The target was a polymerase nucleotidyl transferase domain-containing protein from Thermoprotei. The site ran from a helical stretch through a loop into a strand, and the binder was a 121-residue nanobody.

Target sequence: MGKAKSALASQHEALERAKSFVEKAKARASCLGLTLLGAYLVGSRARGDYLRDSDIDIILVVKGLKNLNFLERLQLFTDTLEPSIDLRIYDAEEWESTENTWINQLKQEAIKIDT

Starting nanobody: EVQLVESGGGVVQPGGSLRLSCAASGFGISVIDMYWYRQAAGIERELIASITLTGNANYVDSVKGRFTISRDNSENTMYLQMNSLRAEDTGLYYCAAVVFNREGLKARLYWGQGTLVTVSS

Computed backbone of the complex, before any changes:
């Protein structure tokens, strides 16, 4: 009622893939001497307006990235990326700050990925 | 829209050479790491070579000394020079890349459609 069976099945698969990805990212962060503080689903799959082929939008919150720009942060985790995953990486201090309107909007829809 | 397009595949005799190309295109993008994968019949796709944005290359043991990965960042293009080809190198060769999009400040792994390399006498 509301969503096609294929869309609902895709959400189950997407959440399983997200958990698997976050496990790899946590291991990668630990190998680099960094701490993955949290991982969040955002975008259509978090809001509930996803379709069968919607992307999996994942945010990683990592302690110790303050001095790295976005490209440098992404390069640390490129070997963990999988198809259909859109990755954003924030430093822990940036994520916890209330000063950034963009991050505050993401937090409103974010669903924590438990591993 | 980001696209990766491979070219350069074909049929070659053992001991021969081929040069593969992969061109990335899209608006507002930065191409970070780039990869060559290959897939032989009945086998999972395997990573064979990678190259970072700054040009650091890595290879699996089965291709070291025979294959050379390179990139031209001004053209967003990667190459794979394959020398001393063997029958076991036969397969579908895929380009992959991590591409950063400035609009969303996010990155994604993209794949090409593959180019076929056949090594046979």
């Amino acid at each position: 009622m509301g969503k096609a069976k294929s869309a609902l099945a895709s959400q189950h698969e997407a959440l399983e893939r997200a958990k698997s990805f976050v496990e790899k990212a946590k291991a990668r962060a630990s190998c680099l001497g960094l701490t993955l503080l949290g991982a969040y689903l955002v975008g259509s799959r978090a809001r509930g307006d996803y379709l069968r082929d919607s992307d999996i939008d994942i945010i990683l919150v990592v302690k110790g990235l303050k001095n790295l720009n976005f490209l440098e942060r992404l390069q640390l985790f490129t070997d963990t990326l999988e198809p259909s995953i859109d990755l954003r990486i924030y430093d822990a201090e940036e994520w916890e700050s209330t000063e950034n309107t963009w991050i505050n909007q993401l937090k409103q829809e974010a669903i924590k990925i438990d591993t | 829209e980001v696209q990766l397009v491979e070219s350069g595949g074909g049929v070659v005799q053992p001991g021969g050479s081929l040069r593969l190309s992969c061109a990335a295109s899209g608006f507002g993008i930065s191409v970070i790491d780039m990869y060559w994968y290959r897939q032989a019949a009945g086998i999972e796709r395997e990573l064979i070579a990678s190259i970072t944005l700054t040009g650091n290359a890595n290879y699996v043991d089965s291709v070291k000394g025979r294959f050379t990965i390179s990139r031209d960042n001004s053209e967003n293009t990667m190459y794979l020079q394959m020398n001393s080809l063997r029958a076991e190198d036969t397969g579908l060769y895929y380009c992959a890349a991590v591409v950063f999009n400035r609009e969303g400040l996010k990155a994604r792994l993209y794949w090409g459609q593959g180019t076929l390399v056949t090594v046979s006498s």

All structures and binding outcomes here were computed, and none was measured. Numbering is sequential along each chain, with no antibody scheme applied. Each mutant was built from and compared with the template, meaning the best design up to that point.

The target's helical part supplied F70, L71, L74, Q75, T78 and D79, its loop L81 to S84, and its strand I85 to R88, with D55 in another loop nearby. Below, residues belong to the nanobody unless marked as the target's.

## Mutant 1: S30G, V98G

With S30G and V98G, the nanobody likely ranked below the template as a binder. In CDR1, S30 had only grazed target L71, while V98 in CDR3 had rested against target T78 and L81. The mutant could not be placed reliably. Glycine removes side-chain packing and loosens the backbone, so losing the valine was a plausible cause, though it was not tested alone.

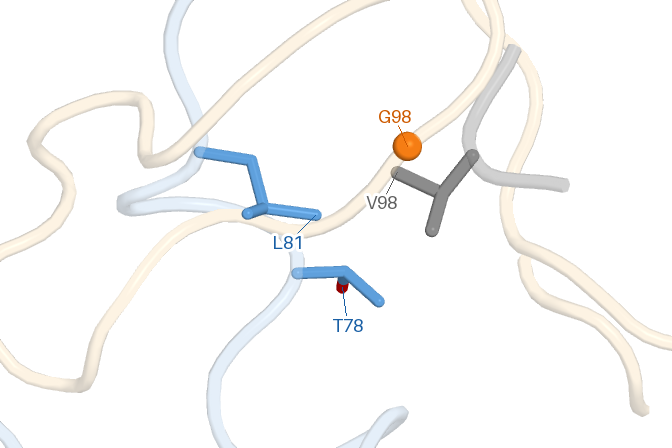
V98G laid onto the template's pose near target T78 and L81, with the old side chain gray, the new residue orange and target residues blue. Only one of the repeated predictions is pictured each time, with dashes for its possible hydrogen bonds; some don't hold up in repeat predictions, and the text doesn't count them.

## Mutant 2: S30F, V98T, G104W, R108N

The combination of S30F, V98T, G104W and R108N was predicted to be affinity-reducing. No dependable pose emerged. R108 in CDR3 had formed salt bridges with target D55 and D86, which neutral asparagine cannot make. Threonine also added polarity at a packing position, and two large rings replaced small residues at the rim, so the blame could not be assigned.

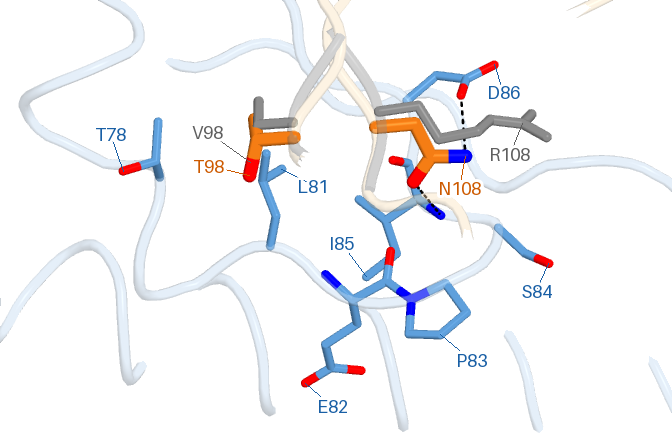
R108N and V98T, shown with target T78 and L81 through D86.

## Mutant 3: V98I, K106Y

Once V98I and K106Y were in the sequence, predicted affinity was higher, and this became the template. I98 kept the contacts with target T78 and L81. K106 in CDR3 had paired with target D57 and D86, but also sat near the positive target R88. Tyrosine gave up the salt bridges while still lying against target D86 and R88, and the G104 backbone gained a hydrogen bond to that arginine. Relief of charge repulsion may have contributed.

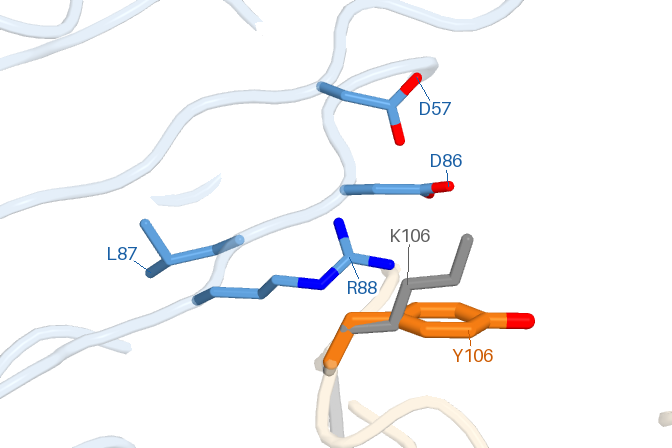
K106Y beside target D57, D86, L87 and R88.

## Mutant 4: T54E

Swapped into the template, T54E severely impaired predicted binding. T54 in CDR2 had made no consistent contact with the target, and the mutant had no trustworthy pose, so the contacts did not explain the drop.

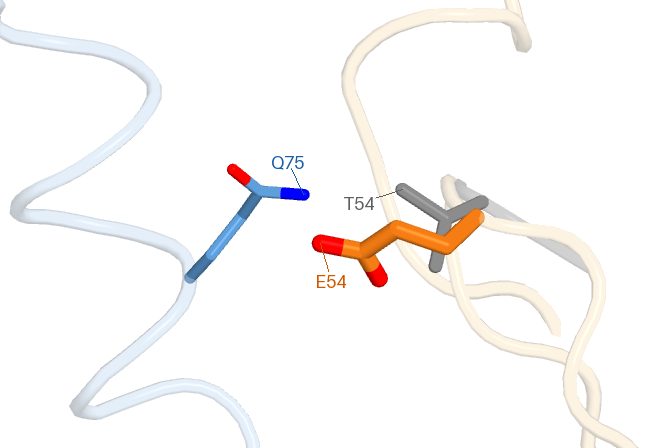
T54E laid onto the template's pose near target Q75.

## Mutant 5: S30L, D33N, T54E, I98V

As a result of S30L, D33N, T54E and I98V, computed affinity increased, and all four were carried forward. L30 offered target L71 a larger hydrophobic partner. N33 kept the hydrogen bond to target T78, packed against it and also bonded to target D79. E54 hydrogen-bonded to target Q75, while V98 retained its usual partners. Nearby, I32 shifted from target L74 to T78, and Y35 gained a hydrogen bond to target D79.

T54E had been very damaging alone, so its effect apparently depended on the accompanying residues. Removing the negative charge at 33 was one possible influence, but no mutant isolated it.

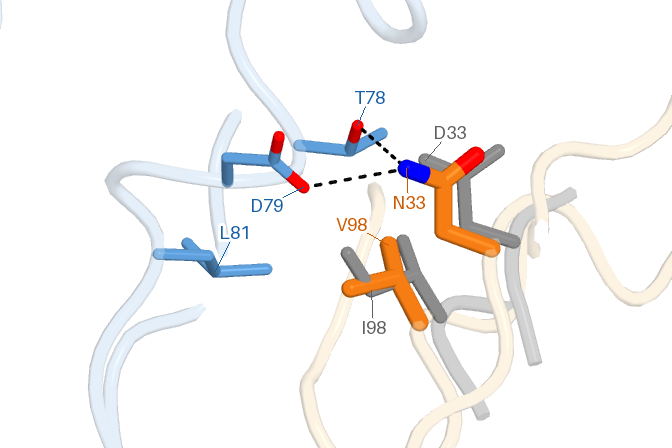
D33N and I98V with target T78, D79 and L81.

## Mutant 6: L30I, Y106F

Relative to the template, L30I and Y106F gave a roughly equivalent predicted binder, and neither was kept. I30 still touched target L71, and F106 still lay against target D86 and R88. This suggested that the tyrosine hydroxyl contributed little.

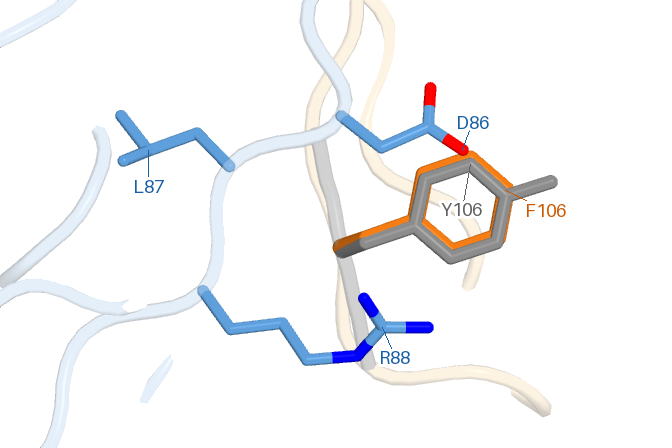
Y106F next to target D86, L87 and R88.

## Mutant 7: R108V

With R108V, the nanobody likely ranked far below the template as a binder. No reliable pose remained. Valine has neither the reach nor the charge to replace the salt bridges with target D55 and D86, so this single substitution pointed to the arginine as an anchor on that acidic patch.

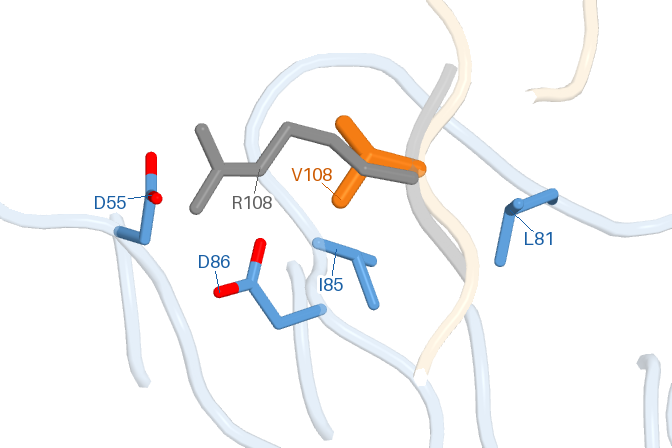
R108V with target D55, L81, I85 and D86.

## Mutant 8: M34A

M34A was classed as affinity-enhancing in the predictions and joined the template. Neither methionine nor alanine at this CDR1 position made steady contact with the target, so the contacts offered no explanation. A smaller side chain may have let the loop settle differently.

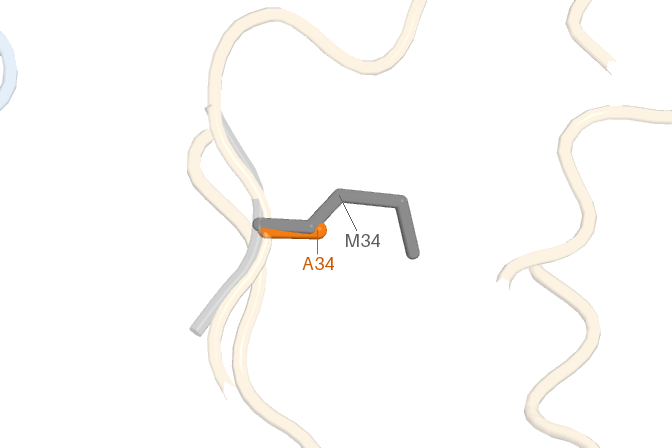
M34A, with no target residue close enough to be drawn.

## Mutant 9: L53E, E54D

Once L53E and E54D were in, expected affinity was lower. L53 had only brushed target L71 and Q75, and E53 now hydrogen-bonded to that glutamine, while the shorter D54 lost contact with it. Moving the bond along CDR2 was apparently an uneven trade, perhaps because it brought a charge near target L71.

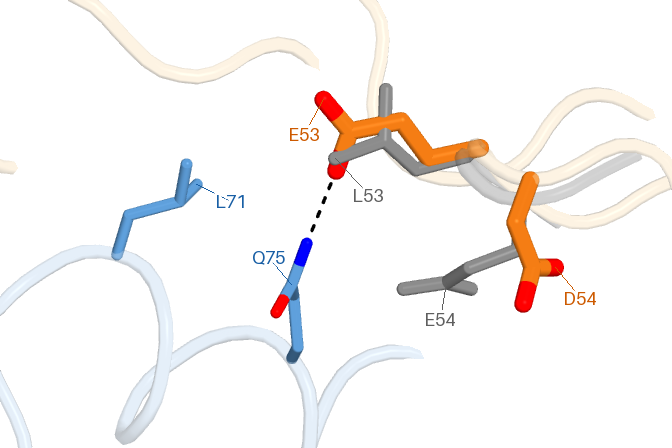
L53E and E54D near target L71 and Q75.

## Mutant 10: L30I, E54Q, V98I, V99I

Introduced together, L30I, E54Q, V98I and V99I impaired modelled binding. Positions 30, 54 and 98 kept their partners, and 99 stayed out of the interface. The losses were elsewhere: Y35 no longer bonded to target D79, and L109 came away from target L81. Several conservative substitutions may have added up to a poorer fit.

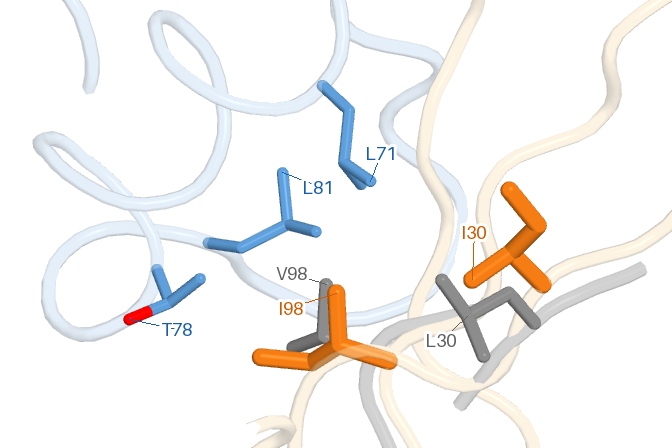
V98I and L30I with target L71, T78 and L81.

## Mutant 11: I32L, Y35D, F100Y, L105F

After I32L, Y35D, F100Y and L105F, predicted affinity held about level, and the template stayed. L32 still covered target L71, Q75 and T78, and F105 still met target F70. Y100 kept target L71 and L74 but lost F70, while D35 lacked the hydrogen bond to target D79. Those lost contacts seemed dispensable, unless the other substitutions compensated.

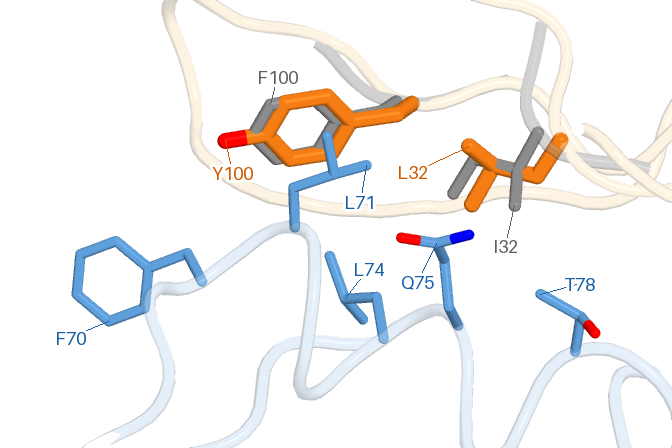
I32L and F100Y against target F70, L71, L74, Q75 and T78.

## Mutant 12: L30K, L53S, V98H, L105W

Compared with the template, L30K, L53S, V98H and L105W made a much poorer predicted binder. It had no credible pose. L30, V98 and L105 had all met hydrophobic side chains, target L71, L81 and F70 respectively. Charged lysine, polar histidine or bulky tryptophan could each have upset that packing, whereas L53 had been marginal.

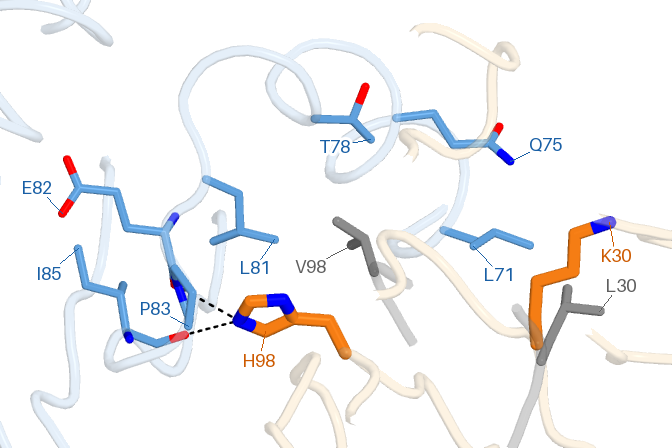
V98H and L30K with target residues including L71, Q75, T78 and L81.

## Mutant 13: F100Q, G104A, Y106Q, A107Y

With F100Q, G104A, Y106Q and A107Y, the nanobody likely fell far below the template. Its placement became uncertain. A107 had sat against target L74 while its backbone hydrogen-bonded to that of target L87, probably leaving little room for tyrosine. The rings at 100 and 106, which had covered the target's helix and strand, were also gone, so no single cause was established.

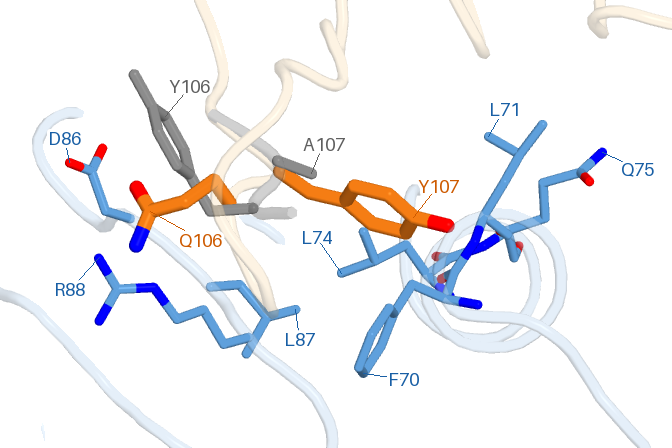
A107Y and Y106Q laid onto the template's pose, with target residues including L74, D86, L87 and R88.

## Mutant 14: E54Q, Y106P, R108Q

The set E54Q, Y106P and R108Q was computed to be strongly affinity-reducing. No convincing pose was found. Glutamine at 108 could not supply the charge that had paired with target D55 and D86. Proline at 106 may also have distorted the backbone just beside its pairing with the target strand.

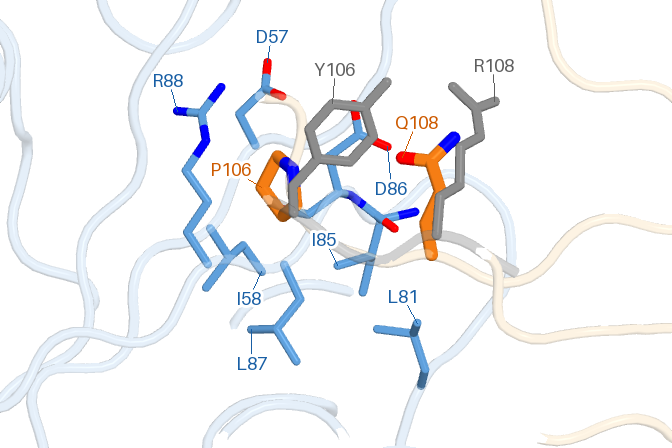
R108Q and Y106P laid onto the template's pose, with target residues including D57, D86, L87 and R88.

## Mutant 15: Y35K, V98I

Once Y35K and V98I were in the sequence, predicted affinity was essentially unchanged, and neither was adopted. K35 replaced the hydrogen bond to target D79 with a salt bridge. I98 packed as valine had, though L109 again lost target L81. The effects may have cancelled, or both may have been small.

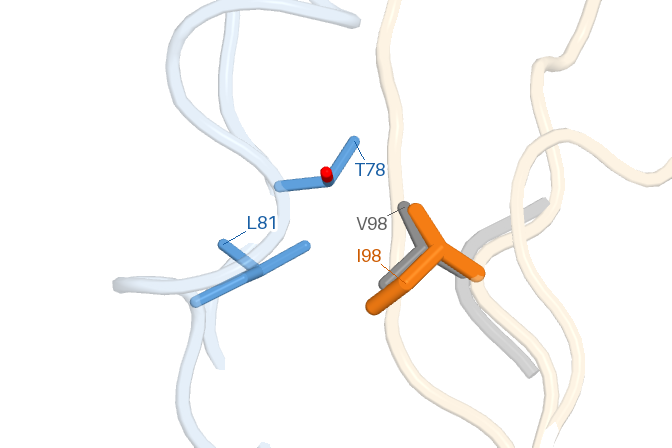
V98I beside target T78 and L81.

## Mutant 16: V98L

Placed in the template, V98L sharply weakened predicted binding. Valine and isoleucine had both fitted against target T78 and L81, yet leucine yielded no reliable pose. The first two branch at the beta carbon and leucine one carbon further out, which suggested that shape mattered here as well as hydrophobicity.

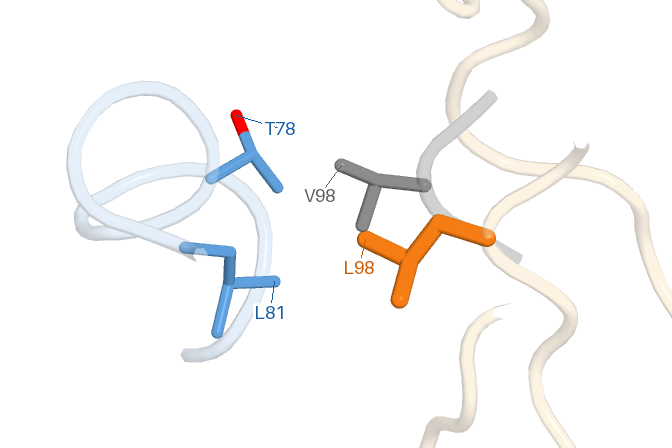
V98L beside target T78 and L81.

## Mutant 17: N33D, F100Y, Y106N

As a result of N33D, F100Y and Y106N, modelled affinity increased, giving a new template. N106 kept the packing against target D86 and R88 and added a hydrogen bond to that aspartate. D33 held the same contacts with target T78, and Y100 stayed on target L71 and L74 while leaving F70. Y35 lost its bond to target D79, and R108 lost target D86 but kept D55.

A neutral amide plausibly suited a spot between opposite charges, although the gain belonged to the three substitutions together. D33 also now coexisted with E54, so repulsion between those two could not by itself explain mutant 4.

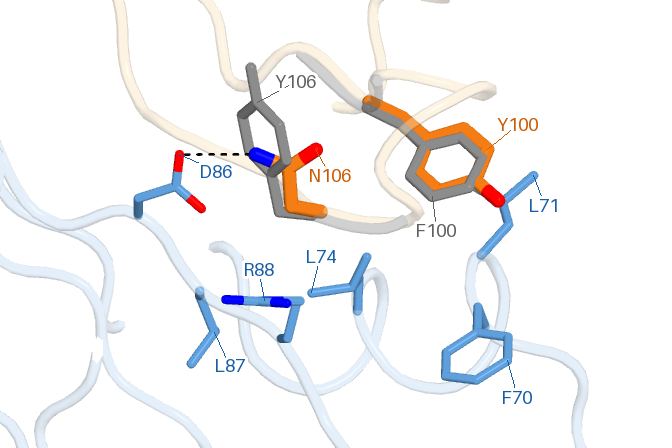
Y106N and F100Y with target F70, L71, L74, D86, L87 and R88.

## Mutant 18: A107L

Relative to the template, A107L made the nanobody a far poorer predicted binder. Leucine retained the contact with target L74 and the backbone bond to target L87, and even added packing on the latter, while D33 stopped packing against target T78. These modest changes hardly explained so large a drop. The extra bulk may have wedged the surfaces apart.

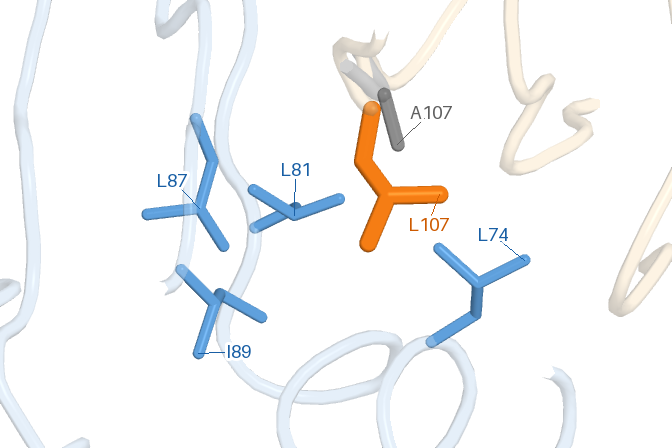
A107L among target L74, L81, L87 and I89.

## Mutant 19: D33N, E54Q, Y100F, N106Y

With D33N, E54Q, Y100F and N106Y, the nanobody likely ranked below the template. Positions 33, 54 and 100 kept their contacts. Y106 lost the hydrogen bond to target D86, although R108 regained its salt bridge there. Three of these substitutions undid mutant 17, so the result agreed with that comparison but left the effect of E54Q unresolved.

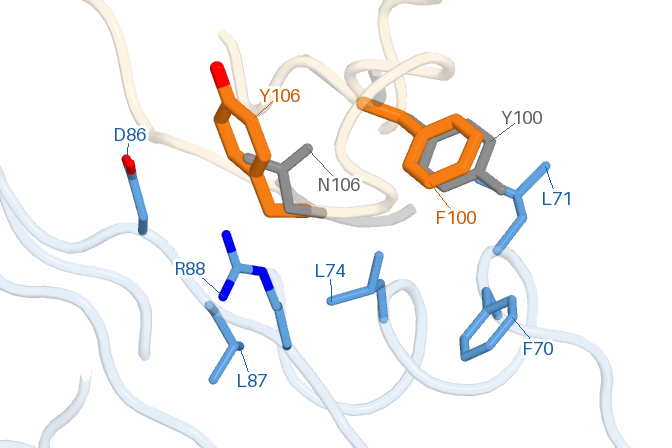
N106Y and Y100F with target F70, L71, L74, D86, L87 and R88.

## What the predictions favored

The best design was mutant 17, which differed from the start by S30L, M34A, T54E, F100Y and K106N. It ranked far above the start in predicted binding, and its interface was modelled with moderate confidence.

Final nanobody: EVQLVESGGGVVQPGGSLRLSCAASGFGILVIDAYWYRQAAGIERELIASITLEGNANYVDSVKGRFTISRDNSENTMYLQMNSLRAEDTGLYYCAAVVYNREGLNARLYWGQGTLVTVSS

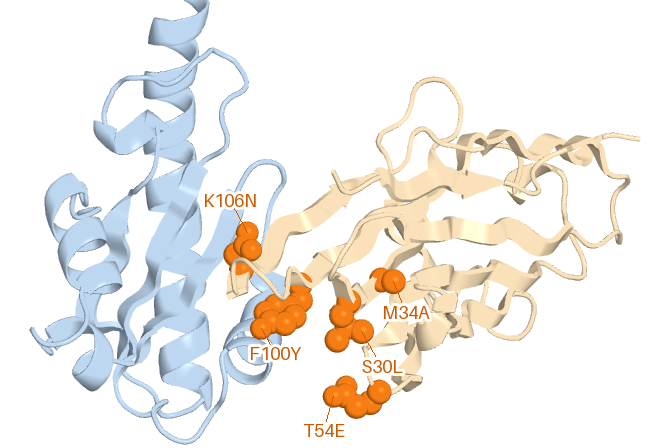
The whole final complex, with the target pale blue, the nanobody pale orange and side chains that differ from the start as orange spheres.

The clearest preferences lay in CDR3. The predictions favored a beta-branched hydrophobic residue at 98 against target T78 and L81, a small alanine at 107 where the backbone paired with target L87, and arginine at 108 reaching target D55. At 106, between target D86 and R88, the improved designs carried a neutral side chain, with asparagine in the best.

Around that core, they favored aliphatic or aromatic residues at 30, 32, 100 and 105 over the target helix, where similar side chains seemed interchangeable, while L109 covered target L81 to P83. Polar residues at 33 and 54 supplied hydrogen bonds to target T78 and Q75, though E54 depended on its background. Alanine was preferred to methionine at 34, presumably for an indirect reason.

The substitutions most clearly disfavored were leucine at 98, added bulk at 107 and loss of the arginine at 108. Glycine or polar residues at 98 and proline at 106 also looked risky, although they appeared only alongside other substitutions.